A binder at this site has to cover a small nonpolar patch on a helix while living with the charged side chains around it. Alanines and a leucine offer surface to bury, but arginines, glutamates and an aspartate lie nearby, and each needs either water or a polar partner. The target is a muconolactone isomerase domain-containing protein from Sphingomonadales, and the binder is an 83-residue minibinder.

Target sequence: MLYLVKLYADQQALGGGDKRIEIGAGDAAQARLWKAEGRLMGLWRRADCGGAVFVIDAESHEALASDLQALPLFPYLRNIKVTPLLAHPAFPECSKS

Starting binder: SKAAKLLEFAYAIFGVDENGKITGGKAKVPEKRLRKRAKKYSKKDLKKLRKRLKKLAKKNKDKKAEKEMDKFVDKLLELAANQ

All structures and binding effects here come from computation, and none has been measured.

At the start, binder Phe9 and Ala12 in helix 1, and Ala27 and Val29 in the following loop, gather around target Leu33. Binder Lys28 makes a backbone hydrogen bond with target Gln30. From helix 2, binder Arg33 and Lys36 form salt bridges with target Asp67 and Glu59, respectively.

## Mutant F9I

Predicted affinity for the F9I variant goes up. In helix 1, binder Phe9 rests against target Leu33 and Glu37. Isoleucine keeps both and adds target Ala36, so a compact, branched side chain probably fits this helical surface more closely than a flat ring does. The mutant becomes the running best.

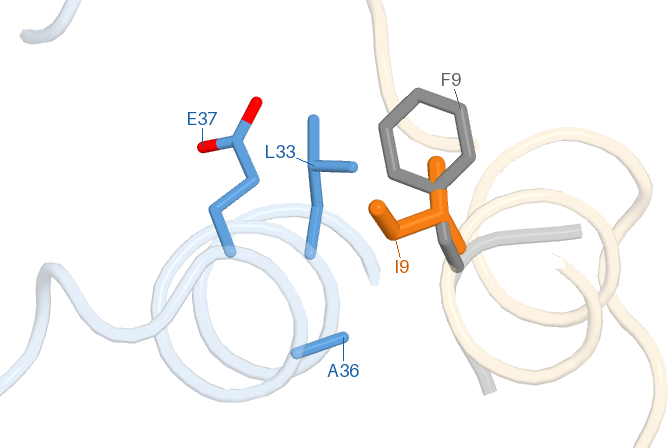
F9I beside target Leu33, Ala36 and Glu37, with the old side chain gray, the new one orange and target residues blue. These views use one predicted model apiece and draw its polar contacts as dashes; some don't hold up in repeat predictions, and the text doesn't count them.

## Mutant E8P

Honestly, the E8P mutant looks like a wash in the prediction. Binder Glu8 only grazes target Ala36, and proline does the same. Proline usually strains a helix, but no net cost shows here. Glu8 stays.

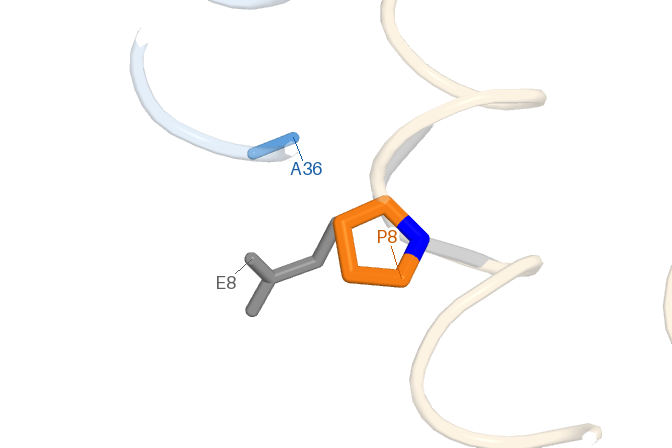
E8P with target Ala36.

## Mutant R33F

With R33F, predicted target binding is greatly diminished. Binder Arg33 lies against target Arg39, despite their like charges, and forms a salt bridge with target Asp67. Phenylalanine cannot make that bridge, which may be part of the problem. The mutant has no reliable modelled pose, so its contacts are unknown, and it is dropped.

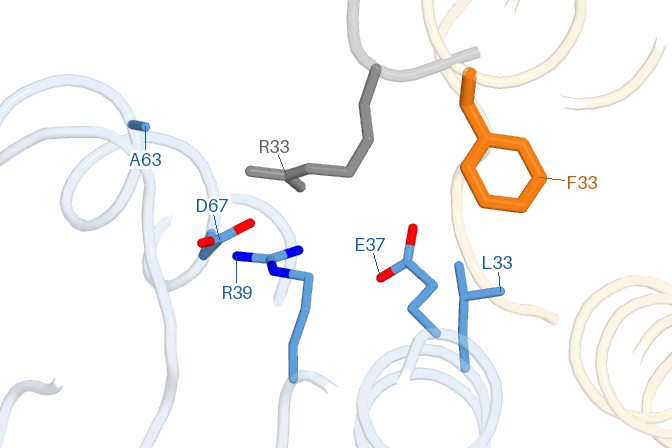
R33F with target Leu33, Glu37, Arg39, Ala63 and Asp67.

## Mutant K5R

If K5R is made, the binder is expected to bind the target better. Binder Lys5, in helix 1, hardly reaches target Ala36. Arginine settles against that residue and hydrogen-bonds to its backbone. The charge is unchanged, so the gain plausibly comes from the reach and hydrogen-bond donors of the guanidinium group. K5R joins the running best.

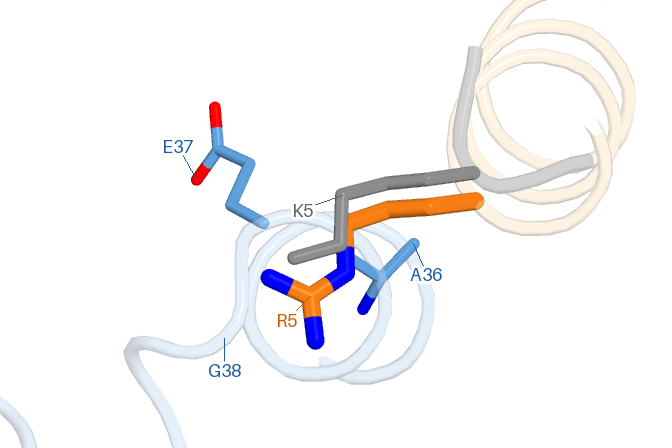
K5R with target Ala36, Glu37 and Gly38.

## Mutant K26R, R37Q

Predicted affinity for the K26R, R37Q variant goes up. At binder loop position 26, lysine and arginine both just brush target Gly26 and Ala29. In helix 2, binder Arg37 lies against target Glu37, while glutamine makes only light contact. These contacts do not explain the gain, and neither replacement can be credited alone. Both are carried forward.

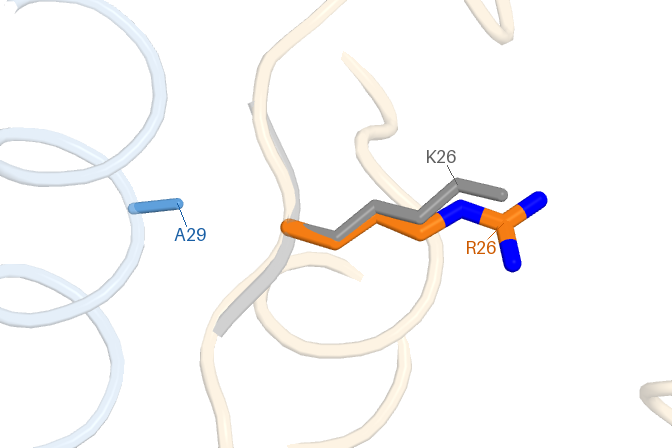
K26R with target Ala29.

## Mutant A3L

The A3L mutant looks like a wash for predicted binding. Neither alanine nor leucine at binder position 3, early in helix 1, holds any contact with the target. Binder Val29 registers a contact with target Leu33, with no net benefit. The running best is unchanged.

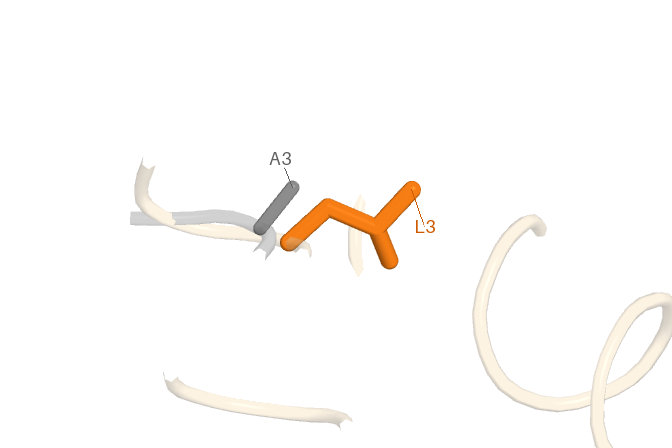
A3L, with no target residue near enough to draw.

## Mutant G25I

With G25I, modelled target binding is sharply diminished. Binder Gly25 sits in the loop, skimming target Ala25, Gly26 and Ala29. Isoleucine presses on target Ala25, and binder Ile9 picks up target Glu37. However, binder Ile9, Ala12 and Ala27 lose target Leu33, Arg32 and Ala29, respectively. The added bulk probably props the binder away from the helix or distorts the loop. Gly25 stays.

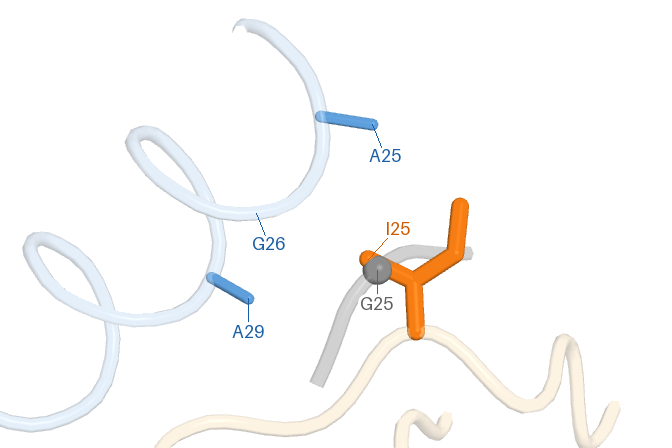
G25I with target Ala25, Gly26 and Ala29.

## Mutant A12P, Q37E

If A12P and Q37E are made, the binder is predicted to bind worse. Binder Pro12 keeps alanine's contacts with target Arg32 and Leu33 and adds target Ala29. Binder Glu37 loses glutamine's light contact with target Glu37. Proline may disturb helix 1, and the two glutamates may repel, but this mutant cannot separate those effects. Neither replacement is kept.

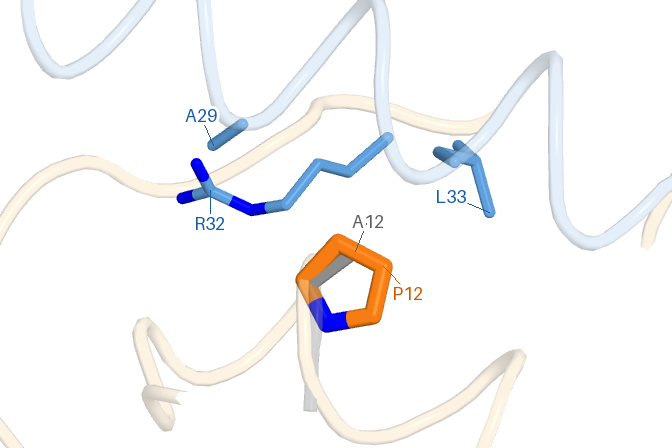
A12P with target Ala29, Arg32 and Leu33.

## Mutant R26F, K28H

Predicted affinity for the R26F, K28H variant falls steeply. In the running best, binder Arg26 grazes target Gly26 and Ala29, and Lys28 makes the backbone hydrogen bond with target Gln30. The mutant cannot be placed on the target with confidence. Trading two flexible, positive side chains for rings may unsettle the loop, though either replacement could be responsible. Both are dropped.

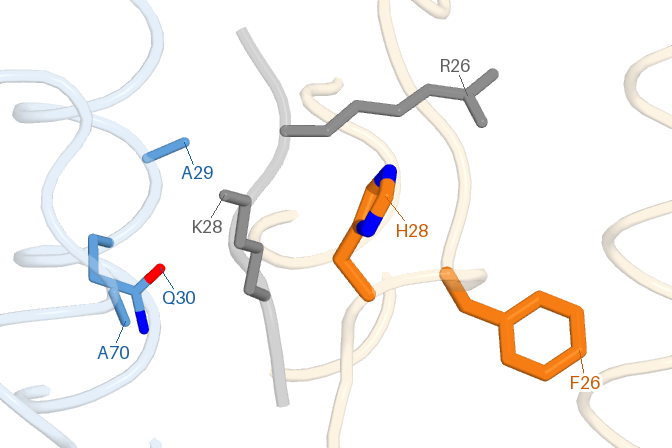
K28H and R26F laid onto the earlier design's pose, with target Ala29, Gln30 and Ala70.

## Mutant R33Y

Honestly, the R33Y mutant looks like a large step backward in the prediction. Binder Arg33 here lies against target Glu37 and Arg39, and tyrosine yields no dependable pose. Since phenylalanine fares similarly, adding a hydroxyl to the ring apparently does not make up for arginine's charge or flexibility. Arg33 stays.

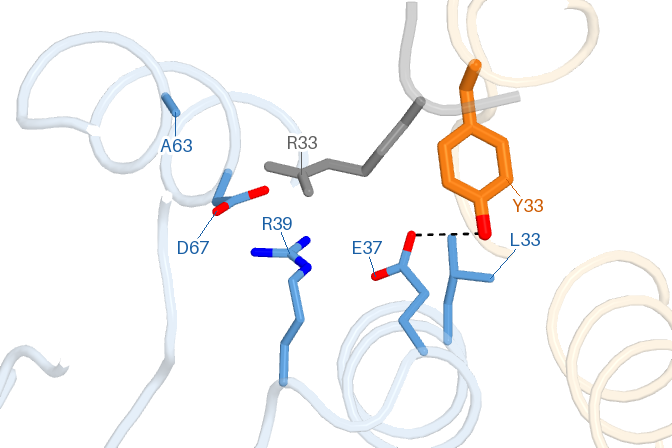
R33Y with target Leu33, Glu37, Arg39, Ala63 and Asp67.

## Mutant A12L

With A12L, computed target binding is diminished. Leucine at binder position 12 touches the same target residues as alanine, Arg32 and Leu33. Binder Val29 gains contact with target Leu33, but Ile9 loses it. The larger side chain seems to crowd its neighbour without reaching anything new, so Ala12 is retained.

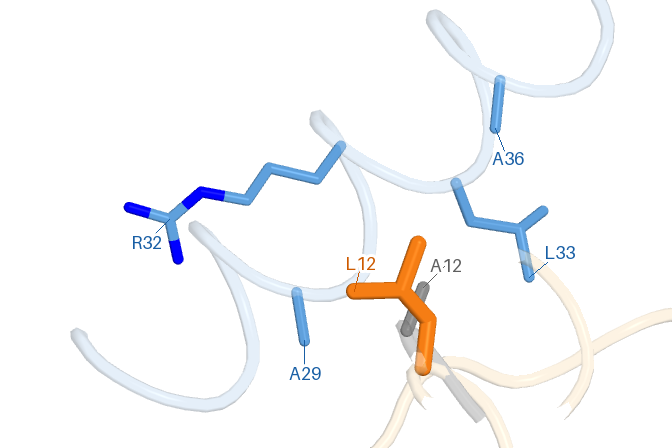
A12L with target Ala29, Arg32, Leu33 and Ala36.

## Mutant V16I, R35A

If V16I and R35A are made, the binder is expected to bind about equally well. In the loop, binder Val16 has no lasting target contact, and isoleucine just reaches target Arg32. Binder position 35, in helix 2, stays clear of the target as either arginine or alanine. The interface hardly changes, and the running best stands.

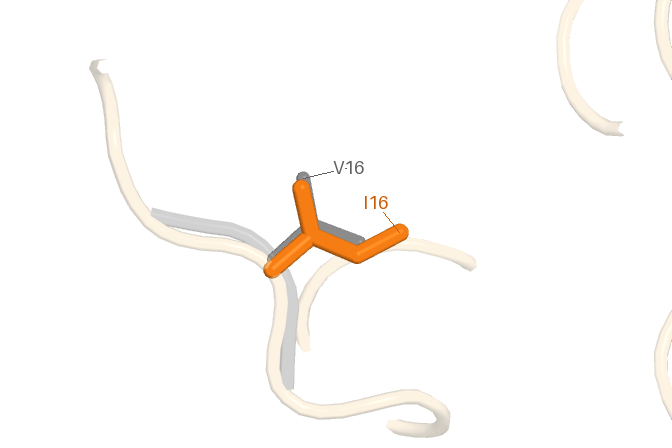
V16I, with no target residue near enough to draw.

## Mutant R5L, E8M

Predicted affinity for the R5L, E8M variant goes down. Binder Arg5 and Glu8 only brush target Ala36 at this stage, as do leucine and methionine. Binder Val29 gains contact with target Leu33, so the contacts do not account for the loss. Possibly this edge of helix 1 suits polar side chains. Neither replacement is kept.

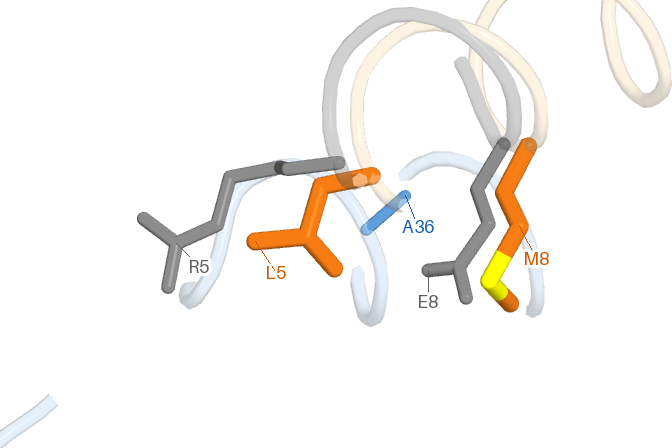
R5L and E8M with target Ala36.

## Mutant A27I

In the prediction, the A27I mutant looks like a major step backward. Binder Ala27 nestles against target Ala29, Gln30 and Leu33, and with isoleucine no convincing pose emerges. The space probably takes a methyl group and little more. Ala27 stays.

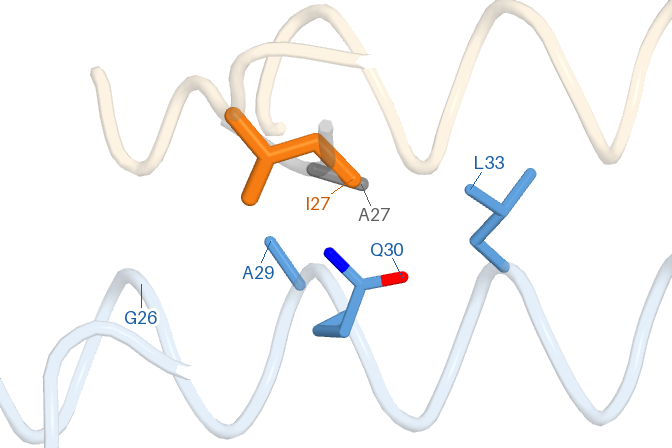
A27I with target Gly26, Ala29, Gln30 and Leu33.

## Mutant R33L

With R33L, predicted target binding is greatly diminished. Binder Arg33 lies along target Glu37 and Arg39, whereas leucine contacts target Leu33 and Glu37. Binder Lys28 also gains target Ala70. Neither the new nonpolar contacts nor relief from the like charge of target Arg39 compensates. Together with phenylalanine and tyrosine, this suggests a need for a long, positive side chain near target Glu37 and Asp67. The replacement is dropped.

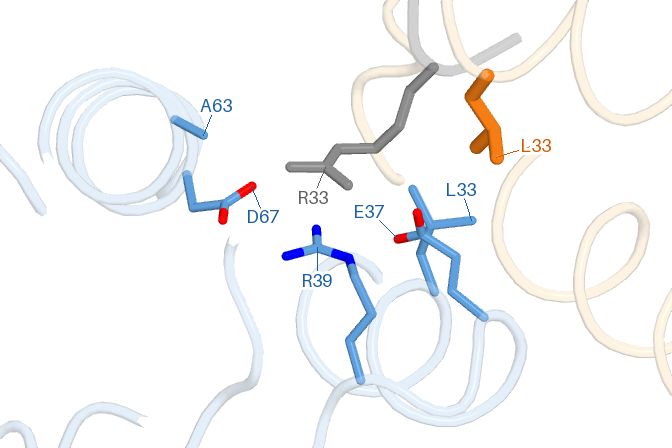
R33L with target Leu33, Glu37, Arg39, Ala63 and Asp67.

## Mutant A3L, D45E, D62N, M69F

If A3L, D45E, D62N and M69F are made, the binder is predicted to bind better. These binder positions lie in helix 1, helix 3, a loop and helix 4, respectively, and none holds a target contact before or after. The change appears around target Arg32, which gains a salt bridge with binder Glu8, packing from Tyr11 and a backbone hydrogen bond with Val16.

The replacements may act indirectly, by adjusting how the binder folds or sits. A3L alone makes no clear difference, and the others are not tested singly, so none takes the credit. All four enter the running best.

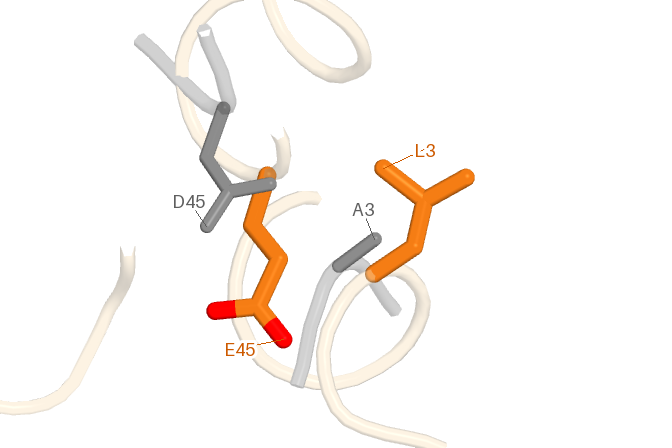
A3L and D45E, with no target residue near enough to draw.

## Mutant V16I, K40M

Predicted affinity for the V16I, K40M variant stays about the same. Binder Ile16 keeps valine's backbone hydrogen bond with target Arg32. In helix 2, binder Lys40 only grazes target Glu37, and methionine gives up that contact, which seems to be worth little. The running best is unchanged.

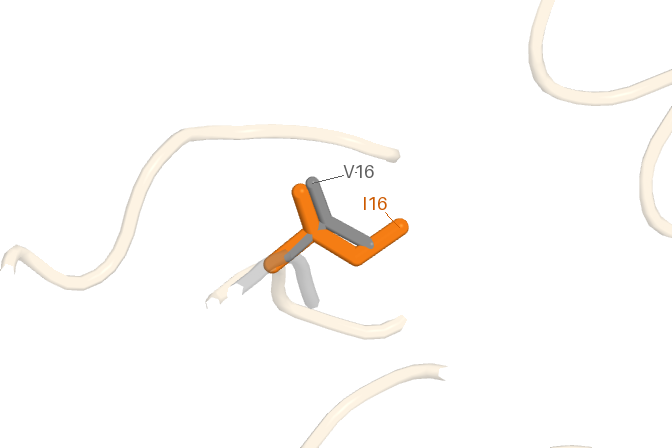
V16I in the mutant that also carries K40M, with no target residue near enough to draw.

## Mutant V16I

Honestly, V16I alone looks like a wash for modelled binding. Valine and isoleucine at binder position 16 make the same hydrogen bond with target Arg32. That bond uses the backbone, which probably explains why an extra side-chain carbon matters so little. Val16 stays.

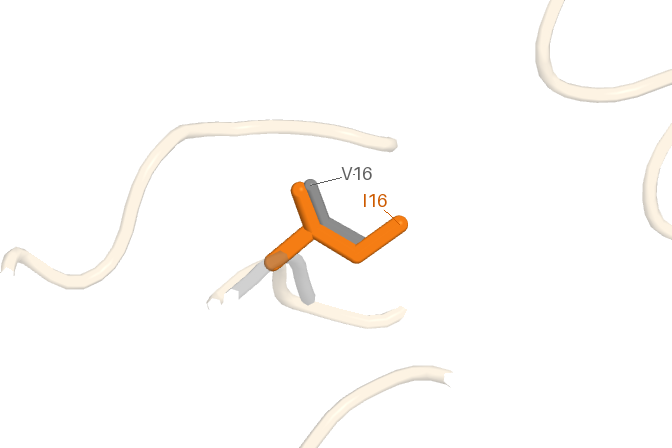
V16I, with no target residue near enough to draw.

## Mutant T23F, V29M

With T23F and V29M, predicted target binding is diminished. At binder loop position 23, threonine and phenylalanine both skim target Ala25 and Arg32. Binder Met29 keeps valine's contact with target Leu33 and extends to target Glu37. Meanwhile, binder Tyr11 and Val16 lose target Arg32, and binder Gln37 loses target Glu37. Extra bulk at either position may shift the loop. Neither replacement is kept.

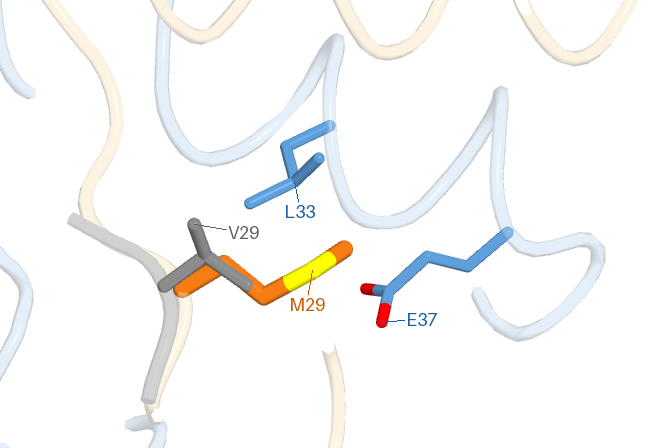
V29M with target Leu33 and Glu37.

## The resulting design

The best design overall carries A3L, K5R, F9I, K26R, R37Q, D45E, D62N and M69F. It is predicted to bind far better than the starting binder, and its modelled interface is confident.

Final binder: SKLARLLEIAYAIFGVDENGKITGGRAKVPEKRLRKQAKKYSKKELKKLRKRLKKLAKKNKNKKAEKEFDKFVDKLLELAANQ

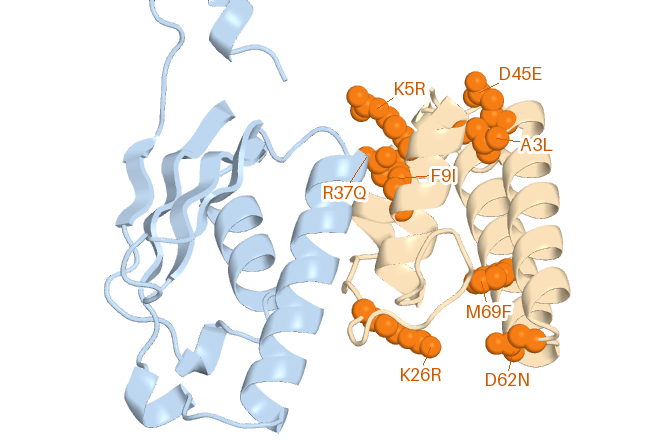
The whole final complex, with the target pale blue, the binder pale orange and side chains that differ from the start as orange spheres.

## What this target wants

The predictions favor a close, compact fit around target Leu33. Binder position 9 does better with branched isoleucine than with phenylalanine, and Val29 covers the same leucine from the loop. Binder positions 12, 25 and 27 favor very small residues: alanine, glycine and alanine. Enlarging them lowers predicted binding, severely so at the two loop positions.

Around that centre, the predictions favor polar partners. Binder position 33 needs arginine among the residues tried, lying against target Glu37 and Arg39 and bridging to Asp67. Binder Lys36 pairs with target Glu59, and Lys28 supplies a backbone hydrogen bond with target Gln30. Target Arg32 is held by binder Glu8, Tyr11, Ala12 and the backbone bond with Val16, where isoleucine serves equally well. Arginine is favored over lysine at binder position 5, although its hydrogen bond does not persist in the final model.

On these predictions, avoid aromatic or aliphatic substitutes for binder Arg33 and added bulk where the binder lies close to the target helix. Be wary of making the charged rim more hydrophobic, since the paired replacements at binder positions 5 and 8, and at 26 and 28, both lower predicted binding. Positions away from the target are still worth exploring, because changing several together can improve the modelled interface.